Side-chain requirements for a nanobody against 3-oxoacyl-[acyl-carrier-protein] reductase

This site on 3-oxoacyl-[acyl-carrier-protein] reductase sets a cluster of arginines beside aliphatic and aromatic side chains and exposed backbone. A binder must cover the nonpolar surface while compensating the charged and polar groups for the water it displaces. All structures and changes in binding described here come from computational prediction, with no laboratory measurement.

Target sequence: MLLKGKVALITGAGRGIGRAIALAFAREGAQVAVTGRNIDRLAQVVDEIRAGGGEAEAFTLDVTRESDALSVVEEVVGKWGSIDLLVNNAGVITYHTPVWETSPEQWDEVMNTNLRGIHLVCRAVTPQMIEREEGIIINIGSSSGRQPEGDFGAYVTSKWGVIGYTASLAHSLRPYGINVNGINPDWVDTDMARAYYPDGDPGWITGEQVAQAALYLAAHAPRLMTGQFIDLFGG

Starting nanobody: QVQLVESGGGLVQAGGSLRLSCAASGSGFFILYAGWYRQAPGKQRELVAAIDFFAPITYADSVKGRFTLSRDNAKNTVYLQMNSLKPEDTAVYYCNVEGGGDYWGQGTQVTVSS

Predicted complex (target, then binder):
């Protein structure tokens, strides 16, 4: 078990990539705080982890609210003693509209979730990592952090911002031995993605492949590997 | 500003079929997740079927092979086709959609008589 004795907090863990990472970390022996906005989806993930013999608990967390982030971190540390692994996965892709048709409110919704939300959760989590001089942060980006995508201007901008945020935080946390890296997945090959693009793309991936990259960053990555991204889009 | 419009519930005899629909409105709204949940009297709400941009379609074991979840890209609508209905399928069915936020429908009653 690669993560035995580790406590992980995962945002956006009720579905998709976040769920895949939560399941993989729990299979490797981590105690997993499964967090997100929808308690019903979180409960399903917790039940699945427990049925497999793992340990998890659900916490409601809207990453755009600082009070939620502070409260959840306090509860997780109170329950399990620490947060050793932070996976920032919560995000939205919505508002496929040209720039001149994307309202400031639509723009802010995306930026507040995808970028400011990472910052708020990191603000809540990093103090206890710094005090212990131990921690690993994994930020989930996107191929849209490397290339534009349709008329997803706010989304693309937010995902480029995650790359810069990751580099800056890694620099600041280096004296404390805390690594900050990320993963840029391409589209996951799903029925919903195929509904938008029926032919698919050879570069599309699975949630399990993203989870494998997250396990590498959590358990195997060299200590000097920080501020970096694993790009998971084929070719 | 996102609005969900649910429809398709009602009374049906065992063995019959119904199609539930859940339409999400809003300029540029992109559905990342849509799930159908149900709650029978005195029971906890349970997942029936879900479609996710980042994961395979999921069905509860009790409905697998009888229910089909699909979507219409042009209408931004998710459907639950319910075939071979049983009295045990009687419940209030709720649509849950995530995109720019996390939204729930008001629920629609499905009643299957023997």
């Amino acid at each position: 078990m690669l993560l035995k004795g580790k406590v992980a907090l995962i945002t956006g863990a009720g579905r998709g990539i976040g769920r895949a990472i939560a399941l993989a970390f729990a299979r490797e022996g981590a105690q997993v705080a499964v967090t997100g906005r929808n308690i019903d989806r979180l409960a399903q993930v917790v039940d699945e982890i427990r049925a497999g013999g793992g340990e998890a608990e659900a916490f409601t967390l809207d990453v755009t609210r600082e009070s939620d982030a502070l409260s959840v971190v306090e509860e997780v540390v109170g329950k399990w003693g620490s947060i050793d692994l932070l996976v920032n996965n919560a995000g939205v892709i919505t508002y496929h509209t040209p720039v001149w048709e994307t309202s400031p409110e639509q723009w802010d919704e995306v930026m507040n979730t995808n970028l400011r939300g990472i910052h708020l959760v990191c603000r809540a989590v990093t103090p206890q990592m710094i005090e212990r001089e131990e921690g690993i942060i994994i930020n989930i980006g996107s191929s849209s952090g490397r290339q534009p995508e349709g008329d997803f201007g706010a989304y693309v901008t937010s995902k480029w911002g995650v790359i810069g945020y990751t580099a800056s935080l890694a620099h600041s946390l280096r004296p404390y031995g805390i690594n900050v890296n990320g993963i840029n997945p391409d589209w996951v090959d799903t029925d919903m993605a195929r509904a938008y693009y029926p032919d698919g793309d050879p570069g599309w991936i699975t949630g399990e492949q993203v989870a494998q990259a997250a396990l590498y960053l959590a358990a195997h990555a060299p200590r000097l590997m920080t501020g970096q991204f694993i790009d998971l889009f084929g070719g | 500003q996102v609005q969900l419009v649910e429809s398709g519930g009602g009374l049906v005899q065992a063995g019959g079929s119904l199609r539930l629909s859940c339409a999400a409105s809003g300029s540029g709204f992109f559905i990342l997740y849509a799930g159908w949940y149900r709650q029978a009297p005195g029971k906890q709400r349970e997942l029936v079927a879900a479609i996710d941009f980042f994961a395979p379609i999921t069905y509860a074991d009790s409905v697998k092979g009888r229910f089909t979840l699909s979507r219409d890209n042009a209408k931004n609508t998710v459907y639950l086709q319910m075939n071979s209905l049983k009295p045990e399928d009687t419940a209030v069915y709720y649509c849950n959609v995530e995109g720019g936020g996390d939204y729930w429908g008001q629920g629609t009653q499905v009643t299957v008589s023997s």

Residues are numbered sequentially along each chain, without an antibody numbering scheme. At the start, the nanobody's CDR1 lies against target Ile93 and its neighbours, CDR2 meets the region from Trp187 to Tyr196, and CDR3 faces Arg15, Arg37 and Arg41. Each variant is made from and compared with the current lead, initially this starting design.

1. The variant with G28R and N96R is a far poorer predicted binder. In the lead, binder Gly28 shares a backbone hydrogen bond with target His96, and binder Asn96 hydrogen-bonds to target Asn38 and Arg41. The variant cannot be placed reliably. A new arginine beside Arg41 could be repelled, although either mutation may be responsible.

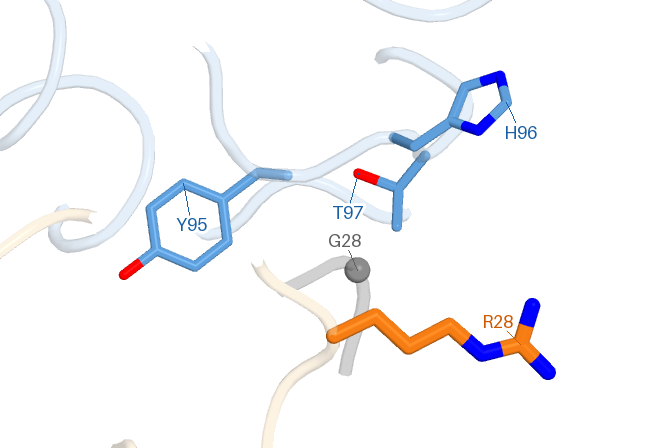
G28R near target Tyr95, His96 and Thr97, with the old side chain gray, the new one orange and target residues blue. Dashes in these pictures mark polar contacts in a single prediction; the discussion ignores those that don't recur across predictions.

2. Together, G28L, I31T, Y33W and N96I are predicted to diminish binding. The lead's Ile31 rests on target Met192, and its Tyr33 on Arg15 and Arg41. No dependable geometry emerges for the replacements, but threonine offers less nonpolar surface, tryptophan needs more room, and isoleucine cannot reproduce the side-chain hydrogen bonds of binder Asn96.

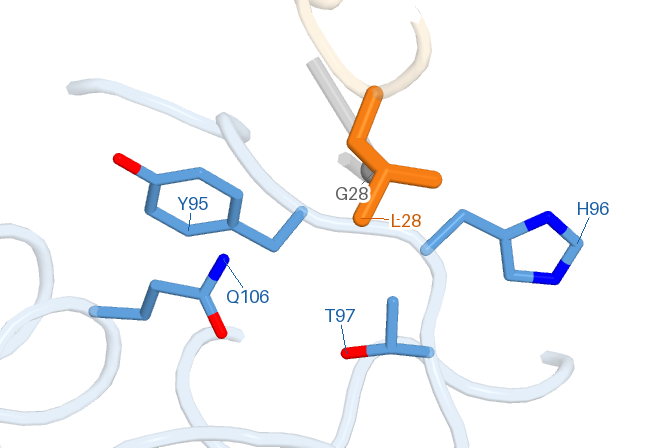
G28L beside target Tyr95, His96, Thr97 and Gln106.

3. With G28N, F30L, Y33W and E98Y, predicted affinity decreases sharply. Binder Phe30 normally lies against target Ile93, Thr94, Phe152 and Tyr196, while binder Glu98 forms salt bridges with Arg15, Arg37 and Arg41. Losing that carboxylate is a plausible cause, though the new contacts are uncertain and the mutations are not separated.

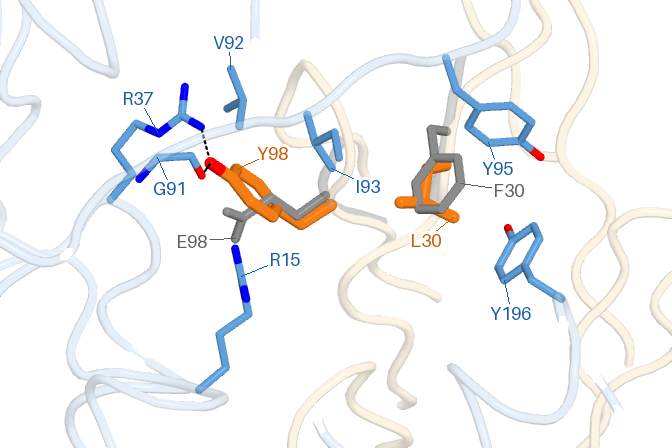
E98Y and F30L with target Arg15, Arg37, Ile93 and Tyr196.

4. The pair F30G and G100W is computed to be favorable, and this variant becomes the current lead. Position 30 gives up its aromatic packing and only grazes target Ile93 and Tyr95. Binder Trp100, replacing a glycine that made little contact, lies against target Val92, Thr94, Gln106 and Glu109. It also hydrogen-bonds to the backbone of Ile93, while the binder backbone at 99 and 100 bonds to target Arg37. These CDR3 gains may outweigh whatever is lost in CDR1.

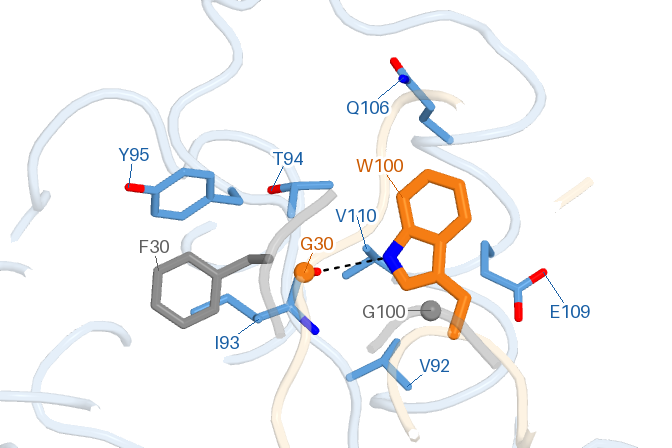
G100W and F30G among target Val92, Ile93, Thr94, Tyr95, Gln106 and Glu109.

5. Introducing F53L and P56W is predicted to diminish binding greatly. The lead's Phe53 sits among target Trp187, Met192, Ala193 and Tyr196, whereas its Pro56 scarcely reaches Thr190. Leucine may fill this hydrophobic recess less well, and replacing proline may reshape CDR2, but no trustworthy model of the complex distinguishes these possibilities.

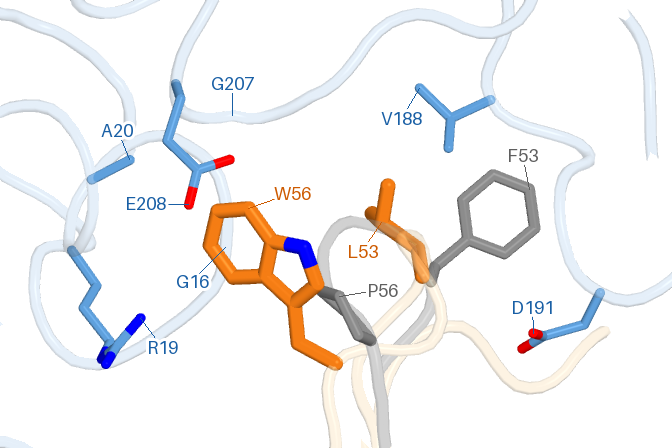
F53L and P56W with target Gly16, Arg19, Val188 and Asp191.

6. The combination L32Q, I57R, E98Y and G99K is computed to be strongly unfavorable. In the lead, Leu32 contacts target Arg15 and Ile93, Ile57 contacts target Asp191, and Glu98 and Gly99 both engage target Arg37. The variant's placement is unresolved. Removing an acid while adding basic residues probably suits this arginine-rich surface poorly.

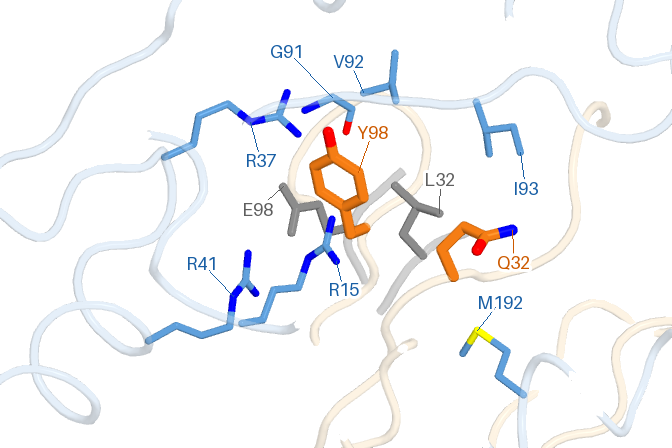
L32Q and E98Y, overlaid on the earlier pose, near target Arg15, Arg37, Arg41 and Ile93.

7. The mutations L32I, D52M, I57R and G101Q give a much poorer predicted binder. The lead's Asp52 pairs with target Arg15 and hydrogen-bonds to the backbone of Gly16, while its Gly101 only brushes Arg37. Methionine cannot supply those polar interactions, and the binder again becomes more positive. Both explanations are tentative, since the variant has no well-defined pose.

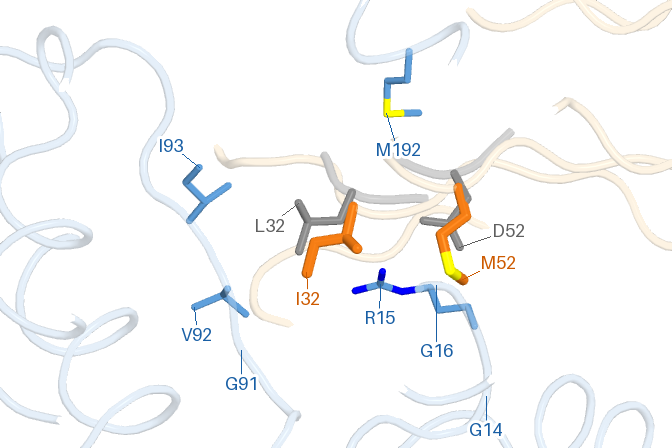
L32I and D52M, overlaid on the earlier pose, near target Arg15, Gly16 and Ile93.

8. With G30I, F54Y, G99T and W100A, predicted affinity increases, and all four pass into the current lead. Binder Ile30 restores packing against target Ile93, Phe152 and Tyr196, and binder Tyr54 keeps the phenylalanine's contacts with Gly16, Ile17 and Val188. Binder Thr99 loses the backbone bond to target Arg37, but Ala100 retains its own and touches target Thr94, Tyr95 and Glu109. The backbones of binder Gly28 and Ile31 gain hydrogen bonds to target Tyr95 and Tyr196, respectively. A better-seated CDR1 may thus compensate for losing the indole, the Asp52 salt bridge to target Arg15 and the Asn96 bond to target Arg41.

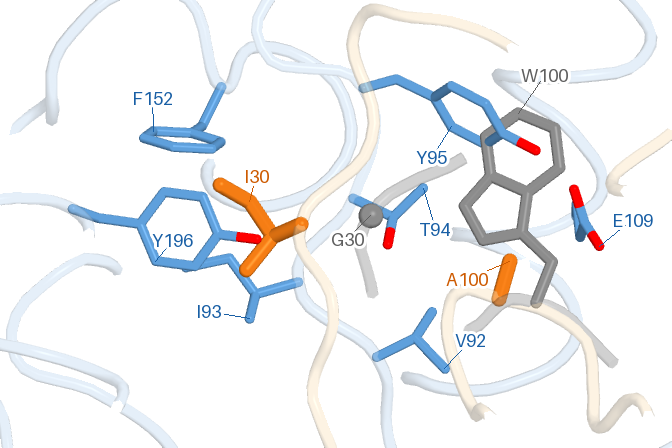
W100A and G30I with target Ile93, Thr94, Tyr95, Glu109, Phe152 and Tyr196.

9. The mutations G28S and A34E are predicted to boost binding and are carried forward. Binder Ser28 keeps the backbone bond to target Tyr95, loses that to His96 and adds a hydrogen bond to Gln106. Binder Glu34 lies against target Met192, which alanine hardly reached. Binder Phe29 also gains packing with target Val92, Ile93 and Thr94, although binder Leu32 and Arg71 lose contact with Val92 and Ala195, respectively. The benefit may come from either new side chain or from this adjustment of the loop.

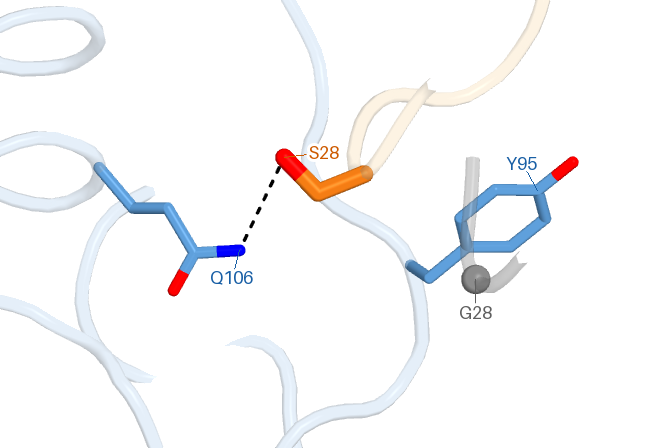
G28S near target Tyr95 and Gln106, with the earlier binder overlaid on the variant's pose.

10. On introducing F29V and F53K, predicted affinity decreases steeply. The lead's Phe29 spans target Val92, Ile93, Thr94, Gln106, Glu109 and Val110, and its Phe53 occupies the recess beside Trp187. The new arrangement is uncertain, but valine would probably cover less surface, and lysine would bring a charge into nonpolar surroundings.

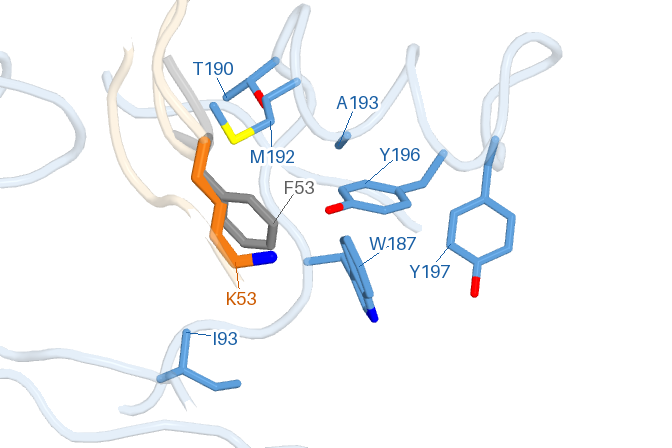
F53K with target Trp187, Met192, Ala193 and Tyr196.

11. A variant carrying L32I, A55V, G101I and D102Y is a far poorer predicted binder. Binder Ala55 and Gly101 make only marginal contact in the lead, whereas Asp102 hydrogen-bonds to target Asn38 and forms a salt bridge with Arg41. Without a credible pose, loss of this acid is one candidate cause, and crowding by the new β-branched side chains is another.

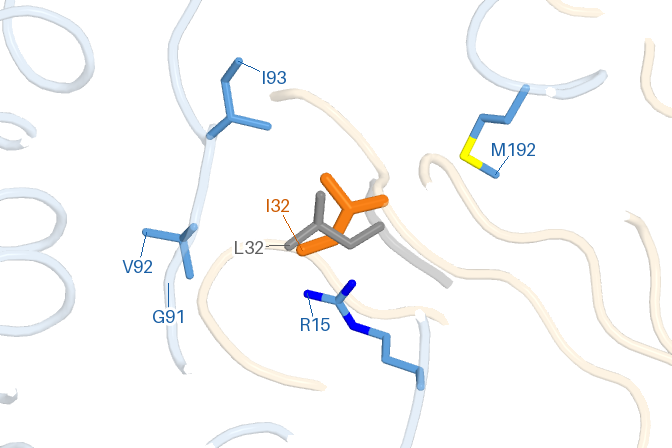
L32I near target Arg15, Val92, Ile93 and Met192.

12. Pairing Y54V with A100L is computed to be unfavorable. Binder Val54 still touches target Gly16, Ile17 and Val188, and binder Leu100 preserves alanine's contacts with Arg37, Val92 and Glu109, so the local contacts do not explain the result. Elsewhere, binder Ile51 and Ile57 lose their packing against target Asp191, as does binder Glu98 against Arg15. The salt bridge from binder Asp52 to Arg15 returns, suggesting again that this pair does not decide the ranking.

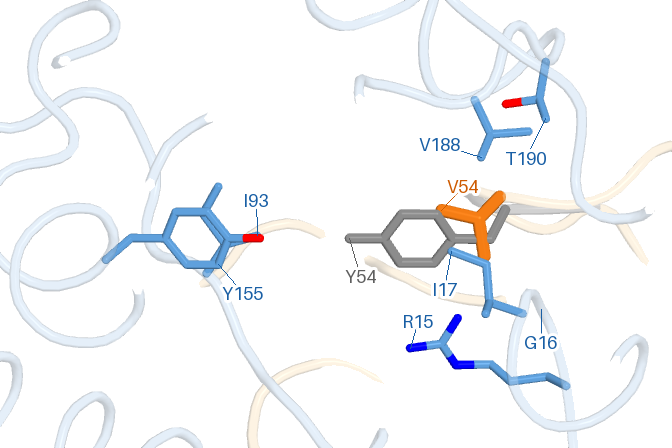
Y54V beside target Gly16, Ile17 and Val188.

13. Collectively, Y33W, E98Q, A100P and D102Y are predicted to diminish binding severely. They remove the CDR3 carboxylates that pair with target Arg15, Arg37 and Arg41, and proline could distort the binder backbone where it bonds to Arg37. Lost charge complementarity is a reasonable inference, although the variant's contacts cannot be assigned.

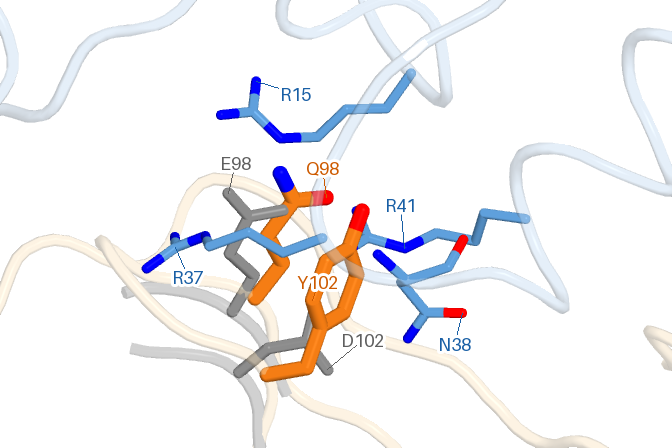
E98Q and D102Y, overlaid on the earlier pose, with target Arg15, Arg37, Asn38 and Arg41.

14. With F53Y and D102T, predicted affinity decreases greatly. Tyrosine adds a hydroxyl where binder Phe53 meets largely nonpolar groups, and threonine cannot replace the salt bridge from binder Asp102 to target Arg41. Either change could account for the decline, and no reliable pose is available to separate them.

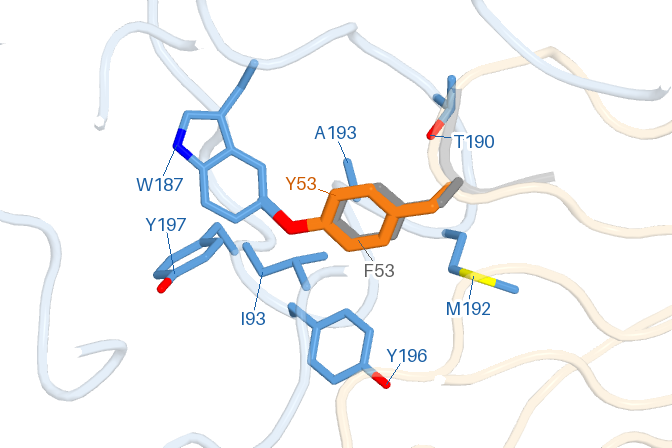
F53Y among target Trp187, Thr190, Met192, Ala193 and Tyr196.

The best design overall is variant 9, which differs from the start by G28S, F30I, A34E, F54Y, G99T and G100A. It is a far better predicted binder than the starting nanobody, and its interface is modelled with moderate confidence.

Final nanobody: QVQLVESGGGLVQAGGSLRLSCAASGSSFIILYEGWYRQAPGKQRELVAAIDFYAPITYADSVKGRFTLSRDNAKNTVYLQMNSLKPEDTAVYYCNVETAGDYWGQGTQVTVSS

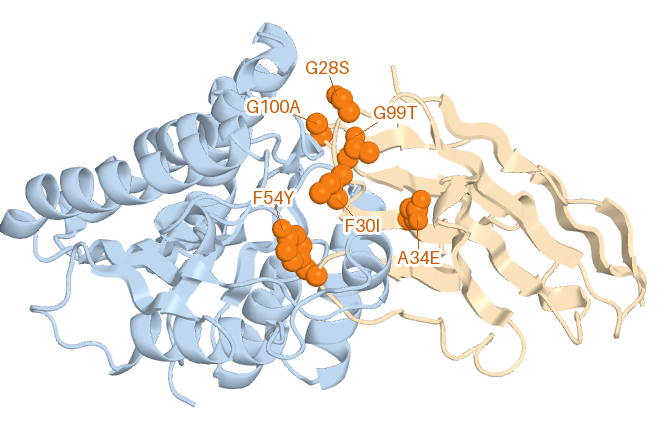
The whole final complex, with the target pale blue, the binder pale orange and side chains that differ from the start as orange spheres.

Against this target, the predictions favor acidic side chains at binder positions 98 and 102, facing the cluster of Arg15, Arg37 and Arg41, with Leu32, Tyr33 and Asn96 of the binder in support. They favor phenylalanine at 53 for the recess around target Trp187 and Met192, and at 29 for the surface around Val92. The preferred CDR1 also has a small polar residue at 28, isoleucine at 30 and glutamate at 34, and bonds through its backbone to target Ile93, Tyr95 and Tyr196. An aromatic ring appears to suit binder position 54, while alanine suffices at 100, where the backbone engages target Arg37.

The predictions disfavor removing the CDR3 acids, adding positive charge, replacing binder Phe53 or Leu32 even conservatively, and enlarging binder Tyr33 to tryptophan. Because every variant combines mutations, each of these single-position preferences remains an inference.